# Side-chain swaps in a minibinder against a DUF2378 family protein

The target is a DUF2378 family protein from *Sorangium cellulosum*.

Target sequence: MKEVRSDQRRPASETPVPRSGVQRSVPRSVIPASAPVTEGTLFGPSGAAFEVRPSDPLLGNIELDAVLANVPEFYAMKGMFFNALTSQLGERFAQVAPTLSSTPRGGAYLPFSDYPLRDFLRLYDAAARLSHPNRSSREAYRRVARQQLTAFAESALGRITMHLATDPGAALMRYTGSLGALMKGPSARARQLGASEVQIELLGYRGVLEYPLGNFEALVMGYGARPTIAVDVRGADALQFVVSW

Starting binder sequence: MINFAPLDDPNTLAGHERVGDAIYYFFAEDDDETEDNYIRLEIIRVSGDSKKYLILFLTPEEFEAFAS

This is the structural model for those sequences.
Amino acid sequence: MKEVRSDQRRPASETPVPRSGVQRSVPRSVIPASAPVTEGTLFGPSGAAFEVRPSDPLLGNIELDAVLANVPEFYAMKGMFFNALTSQLGERFAQVAPTLSSTPRGGAYLPFSDYPLRDFLRLYDAAARLSHPNRSSREAYRRVARQQLTAFAESALGRITMHLATDPGAALMRYTGSLGALMKGPSARARQLGASEVQIELLGYRGVLEYPLGNFEALVMGYGARPTIAVDVRGADALQFVVSW
Amino acid sequence: MINFAPLDDPNTLAGHERVGDAIYYFFAEDDDETEDNYIRLEIIRVSGDSKKYLILFLTPEEFEAFAS
């Protein structure tokens, strides 16, 4: 049952995702398409009304097949990141599992095993579309990424990783260090630039920009601060972030 | 003084405006769990092979001040 209210308060789907007994592929068409971006009017800083256009580069839906085409097959993420998404999907994971190149026995990913990044992105896309069917995929991806960071930070491993991180700077440094160790293919590093400013570099990253953006936004907000994030997209696979608060 | 126009569709980007070399995008942040009233501002510049984003979260009061 879907309410007009935020699906973050959706009735708890406490029913475990049924373990896989399905032998046939479920077509991807059973996962709802992302809602189209529509036009709107706002009054802007210049005092003029302005319009939103669906063709603007920031408004388009993410095209999963195009993203996957740029991701090397050996790229991987640890199962713990998959488990955060499957927990968010709940019983709806059964709809997605047949579309993945591999699915762990019982639907549970081993937290420290590597799984294909392409499968992570398929799962992430499904979580975004199923959890936020009324948003563009870029907005849905962003919101799922925020929720993922919050869930990680509250997990046993997340609490260990964030141990003694009493401010966003310390948290960003520890989280980025963990990200670099938990991905295969891309690398990540962070440098504290000042009391309220951290630089983060992702090299070789082939996912979507919305994932790290949502993660960093939620991380800073979790300390009661408001982030400012500068992003420099440098060529095909180099991202630099400067996160301040 | 500028009023934030309500969105008719929750998937609608709140708006955009070109200011010099940059495009300003405004998004309504509608997180029902926290009831936050932020407006996410994204400022985009594309120069040659690079794309630069600046992302800020404004209160309604800050948005009004920014717009004046």

Every structure described here, and every gain, loss or neutral effect, is estimated by computation rather than measured.

## 1. Tyr53Leu

Tyr53Leu, in the binder's fourth strand, causes a large predicted loss relative to the parent, here the starting design. The tyrosine lies against target Leu209, Val231 and Val233, and shares a backbone hydrogen bond with Val231. The mutant cannot be placed reliably, suggesting that leucine is too small for this hydrophobic patch.

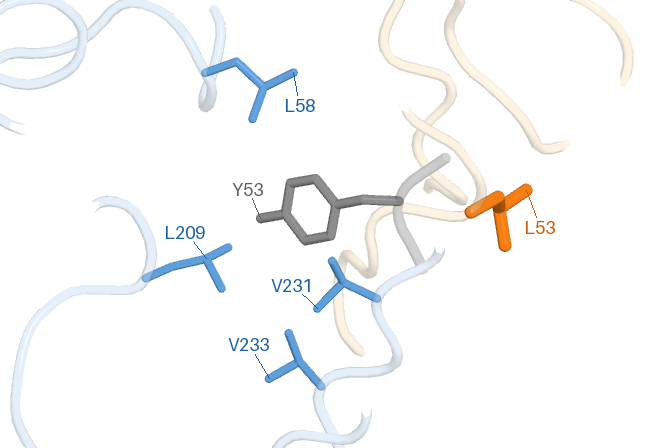
Tyr53Leu on the parent's pose, with the old side chain gray, the new one orange, and target Leu58, Leu209, Val231 and Val233 blue. These views use one predicted model apiece and draw its polar contacts as dashes; a bond that most other predictions lack is treated as absent in the text.

## 2. His16Ile

In the first strand, His16Ile is computed to be favorable. Histidine touches target Val52 and hydrogen-bonds to the Glu51 backbone. In a shifted pose, isoleucine instead meets target Phe50 and makes a backbone hydrogen bond with Gly44. A nonpolar, strand-favoring residue plausibly suits that aromatic neighbor. This mutant becomes the parent.

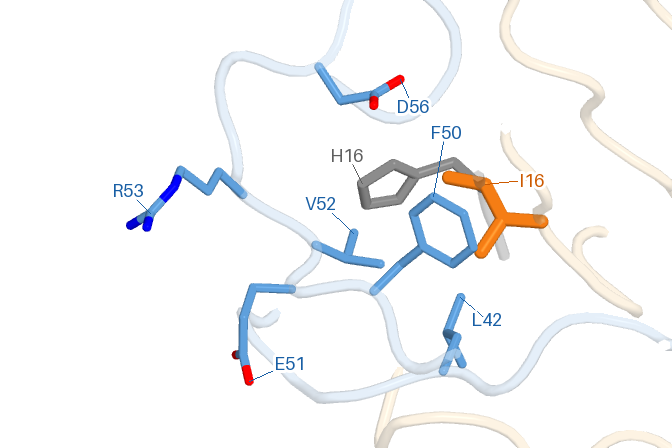
His16Ile with target Leu42, Phe50, Glu51 and Val52.

## 3. Gly15Ala

Next door, Gly15Ala gives a predicted gain and is carried forward. Glycine only grazes target Phe43, as alanine does Leu42. The binder shifts, bringing its Leu7 onto target Leu42 in place of its Leu13. With so little direct contact, alanine may help by making the strand less flexible.

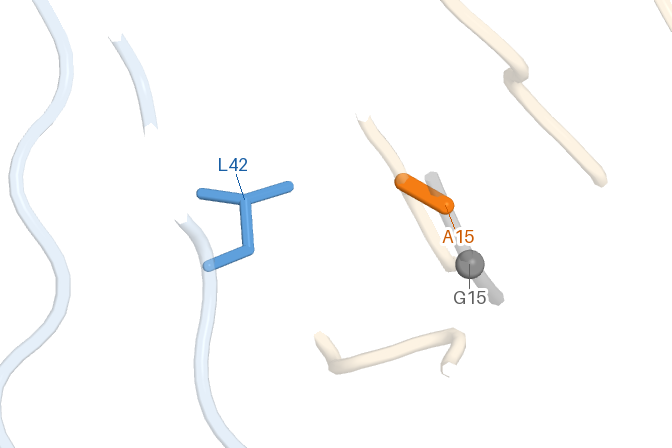
Gly15Ala beside target Leu42, in the mutant's pose.

## 4. Glu35Trp

The loop swap Glu35Trp leaves predicted binding essentially unchanged. Glutamate has no lasting partner, whereas tryptophan reaches target Arg146, Glu217, Ala218 and Met221. Losses elsewhere, including the salt bridge from binder Glu29 to target Arg135, may offset this packing. The parent keeps Glu35.

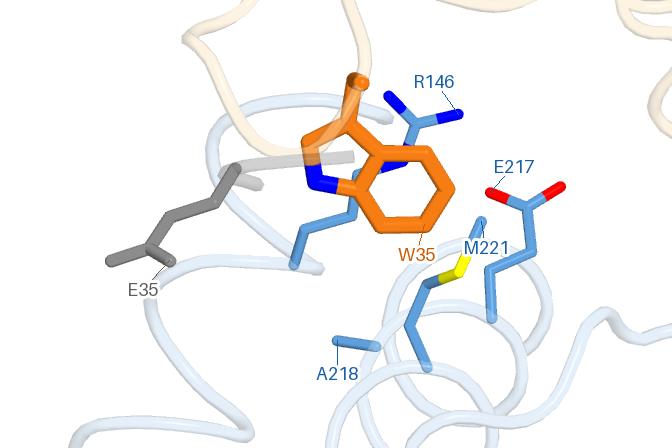
Glu35Trp with target Arg146, Glu217, Ala218 and Met221.

## 5. Arg18His

Predicted binding is reduced by Arg18His, in the first strand. Histidine reaches target Phe50, where arginine has no consistent contact, but binder Leu7 and Asn11 lose their packing against target Leu42 and Arg135, respectively. The new contact apparently does not repay the rearrangement.

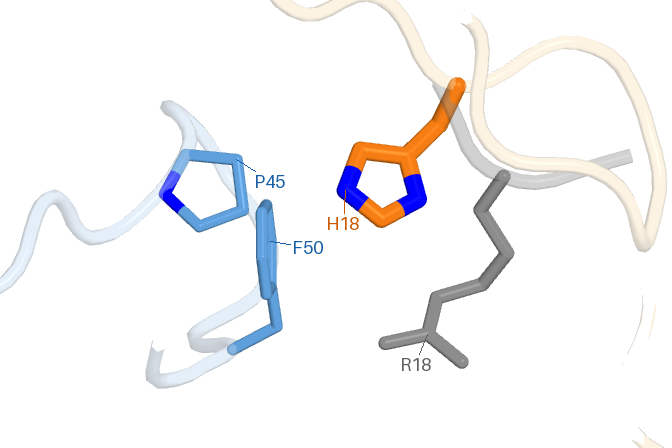
Arg18His with target Pro45 and Phe50.

## 6. Asp30Tyr

Asp30Tyr, in the second strand, is computed to be strongly unfavorable. Both residues merely brush target Arg143, but salt bridges from binder Glu29 and Asp31 to target Arg135 and Arg146 disappear as Glu29 switches to Arg146. Negative charge probably helps position this segment against the arginine-rich surface.

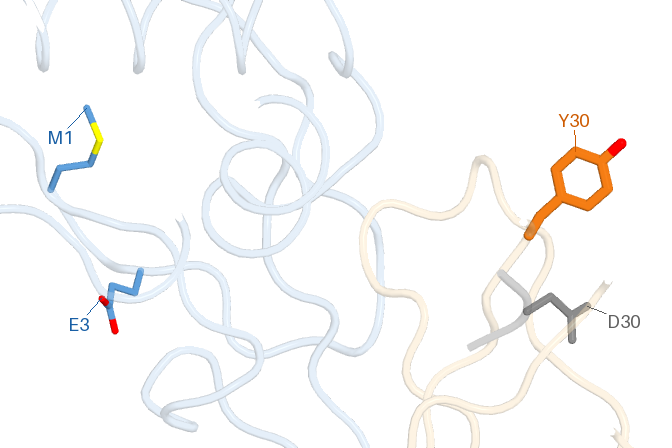
Asp30Tyr with target Met1 and Glu3.

## 7. Ile55Tyr

The fourth-strand swap Ile55Tyr is predicted to be roughly neutral and is not kept. Like isoleucine, tyrosine rests on target Leu213 and Ile229 and pairs with the Ile229 backbone. It also reaches target Val231, although binder Lys51 loses its backbone hydrogen bond to target Val233. The site seems to accept extra bulk without rewarding it.

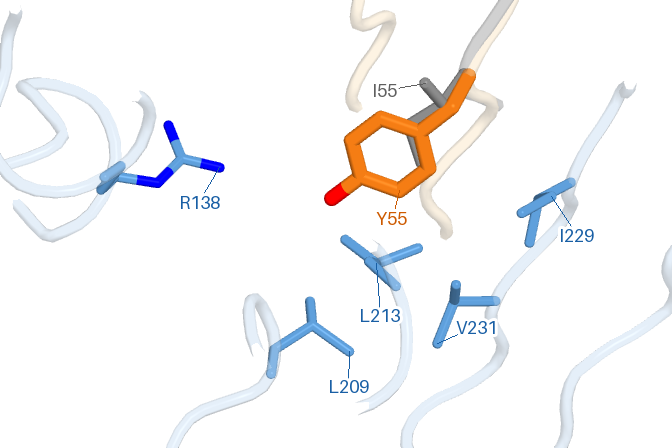
Ile55Tyr with target Leu209, Leu213, Ile229 and Val231.

## 8. Tyr25Asn

With Tyr25Asn in the second strand, predicted binding is sharply reduced. The ring covers Leu58 and Leu59 in a target loop, while asparagine hydrogen-bonds to target Thr41 in a different binding arrangement. A small polar amide is probably a poor partner for the leucines.

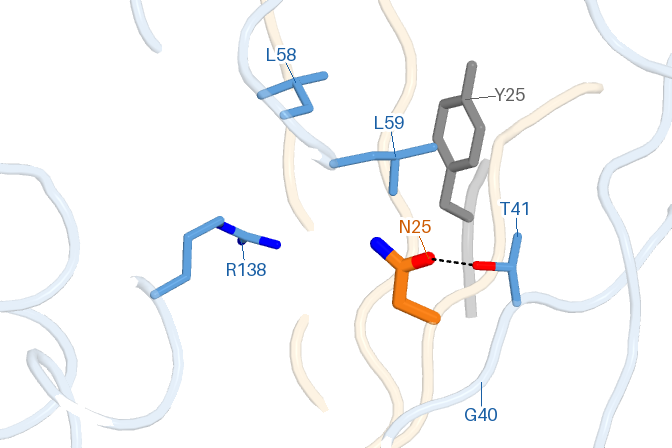
Tyr25Asn with target Thr41, Leu58 and Leu59, in the mutant's pose.

## 9. Ile44Trp

Ile44Trp, in the third strand, brings a large predicted loss. Isoleucine sits against target Leu58, and the mutant finds no dependable binding position. Both side chains are hydrophobic, so the likely problem is fitting the bulky indole into this space.

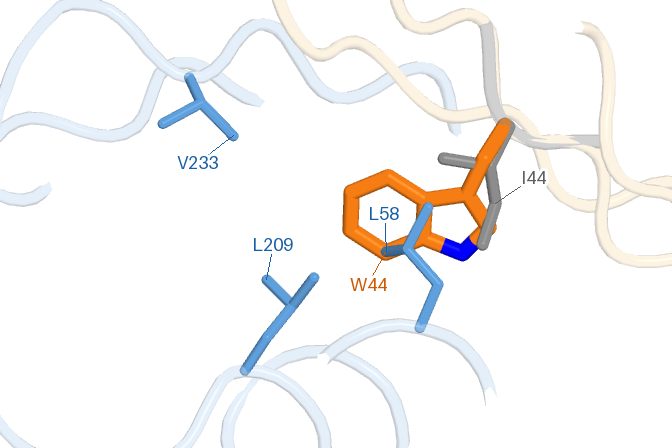
Ile44Trp on the parent's pose, with target Leu58, Leu209 and Val233.

## 10. Ile23Met

The second-strand swap Ile23Met is computed to be unfavorable. Neither residue consistently touches the target, so direct contacts do not explain the result. The pose moves and binder Leu7 leaves target Leu42, perhaps because methionine supports the strand less well.

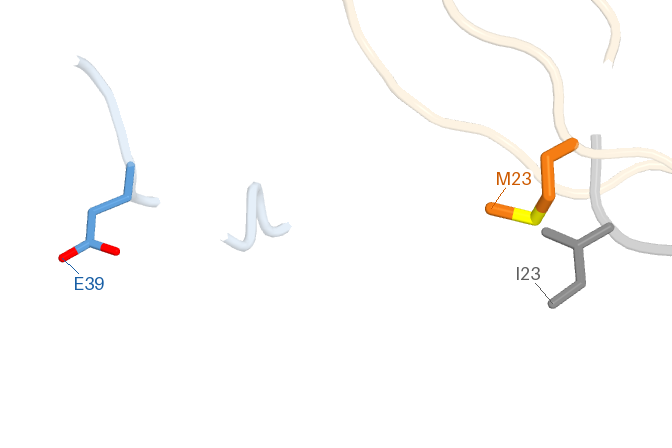
Ile23Met with target Glu39.

## 11. Leu56Arg

Leu56Arg, in the fourth strand, greatly reduces predicted binding. Leucine leans on Thr228 in a target strand, while the mutant yields no convincing complex. Arginine may lose that compact packing, and its charge may be unwelcome at a site already rich in arginines.

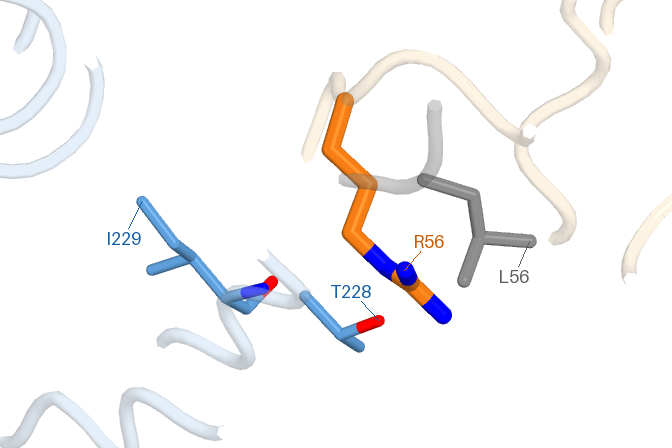
Leu56Arg on the parent's pose, with target Thr228 and Ile229.

## 12. Pro60Lys

Pro60Lys, in the binder's helix, produces a predicted gain and joins the parent. Neither residue holds a target contact, so the effect appears indirect, possibly through relaxing proline's backbone constraint. In the adjusted pose, binder Arg40 forms a salt bridge with target Glu217, and binder Glu42 trades target Arg142 for Arg138.

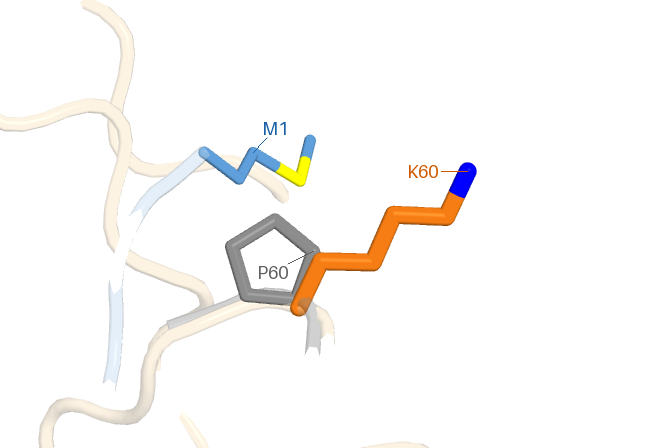
Pro60Lys with target Met1.

## 13. Leu13Arg

Predicted binding is about the same with Leu13Arg, in the first strand. Leucine touches target Val52 and Leu59 in the starting design but has no stable partner in this parent. Arginine finds none either, which may explain the indifference. Leu13 stays.

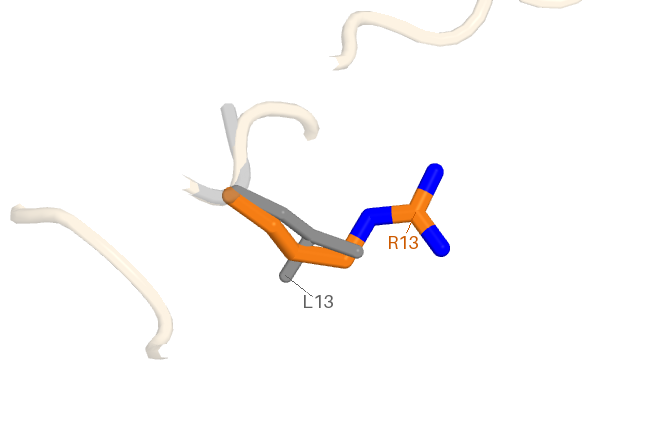
Leu13Arg, with no target residue near enough to draw.

## 14. Ser47Glu

Ser47Glu, in the third strand, is computed to be about neutral and is not retained. Neither side chain steadily engages the target, so the added negative charge presumably lies too far from the target's arginines to help.

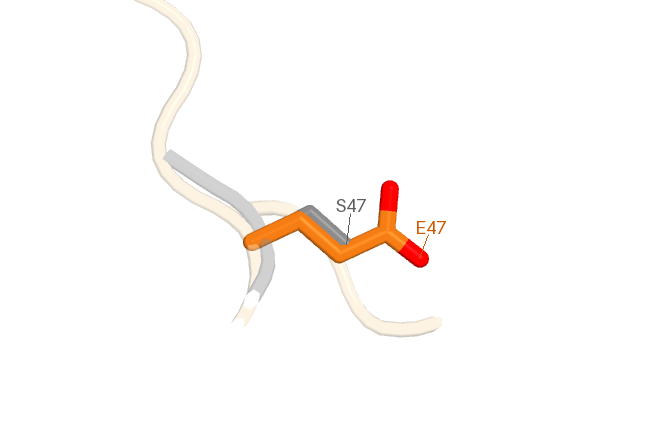
Ser47Glu, with no target residue within drawing range.

## 15. Lys52Trp

In the fourth strand, Lys52Trp leads to a large predicted loss. Lysine lies against target Asp232, with which it forms a salt bridge in the starting design. The mutant has no trustworthy placement, consistent with this acidic neighbor preferring a flexible, positive side chain to a large neutral ring system.

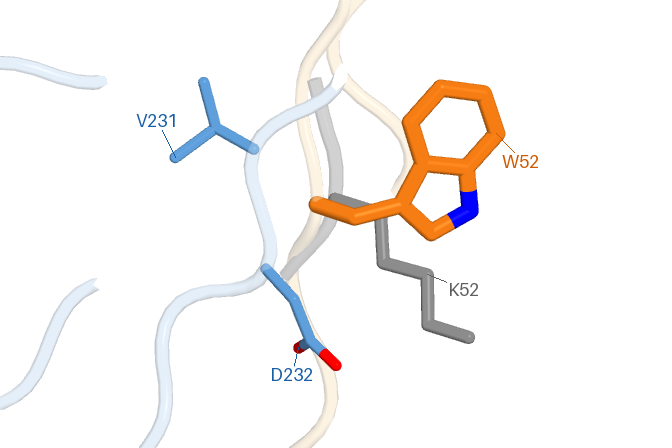
Lys52Trp on the parent's pose, with target Val231 and Asp232.

## 16. Ile55Val

Ile55Val, in the same strand, is computed to be highly unfavorable. The binder docks differently, and valine keeps neither the packing on target Leu213 and Ile229 nor the backbone pairing. Since tyrosine is tolerated in an earlier parent, this position seems to need a minimum reach, which valine misses despite being only one carbon smaller than isoleucine.

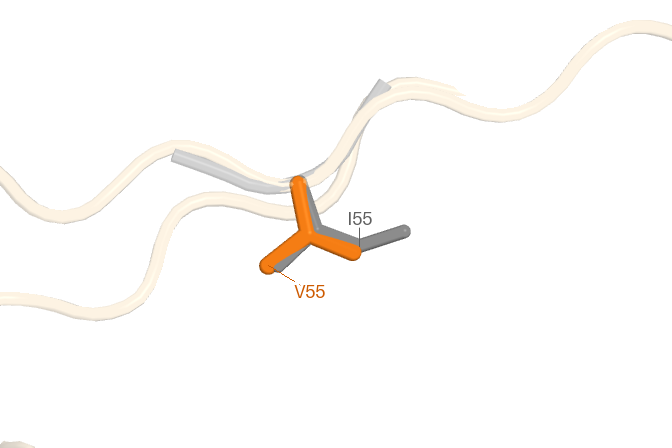
Ile55Val in the mutant's pose, with no target residue close enough to show.

## 17. Glu62Ala

The helix swap Glu62Ala reduces predicted binding severely. Glutamate forms a salt bridge with Arg226 in a target loop. Alanine cannot, and no well-defined complex emerges, suggesting that the charge pair secures this end of the interface.

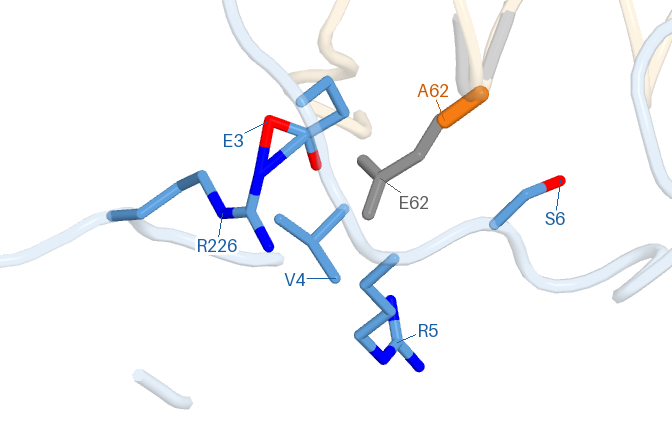
Glu62Ala on the parent's pose, with target Arg5 and Arg226.

## What the target wants from a binder

The best design in the series carries Gly15Ala, His16Ile and Pro60Lys, which together give a large predicted gain over the start and a confidently modelled interface.

Final binder sequence: MINFAPLDDPNTLAAIERVGDAIYYFFAEDDDETEDNYIRLEIIRVSGDSKKYLILFLTKEEFEAFAS

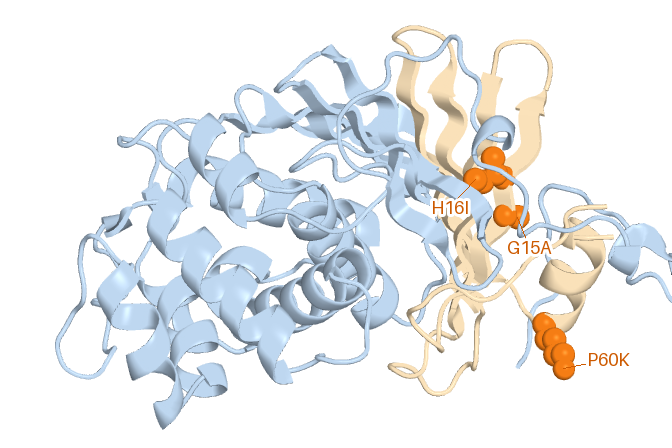
The final complex, with the target pale blue, the binder pale orange, and the Gly15Ala, His16Ile and Pro60Lys side chains as orange spheres.

The predictions favor a binder strand, residues 51 to 57, that pairs with the target backbone along Ile229, Val231 and Val233. On one face they favor substantial hydrophobic side chains: tyrosine at 53 and isoleucine or tyrosine at 55, alongside the untested Phe57. On the other they favor Lys52 beside target Asp232 and Leu56 against target Thr228.

Around this strand, the preferred binder covers target Leu58 and Leu59 with Ile44 and Tyr25, and target Phe50 with Ile16. It offers acidic residues to the target's arginines, with Glu62 facing Arg226 and residues 29 to 33 facing Arg135, Arg142, Arg143 and Arg146. Binder Ala15 and Lys60 appear to help indirectly.

The predictions argue against shrinking binder positions 25, 53 or 55, placing tryptophan at 44 or 52 or arginine at 56, and removing the negative charge at 30 or 62. Histidine at 18 and methionine at 23 carry smaller penalties. Extra contact alone, as with tryptophan at 35, does not ensure a predicted gain.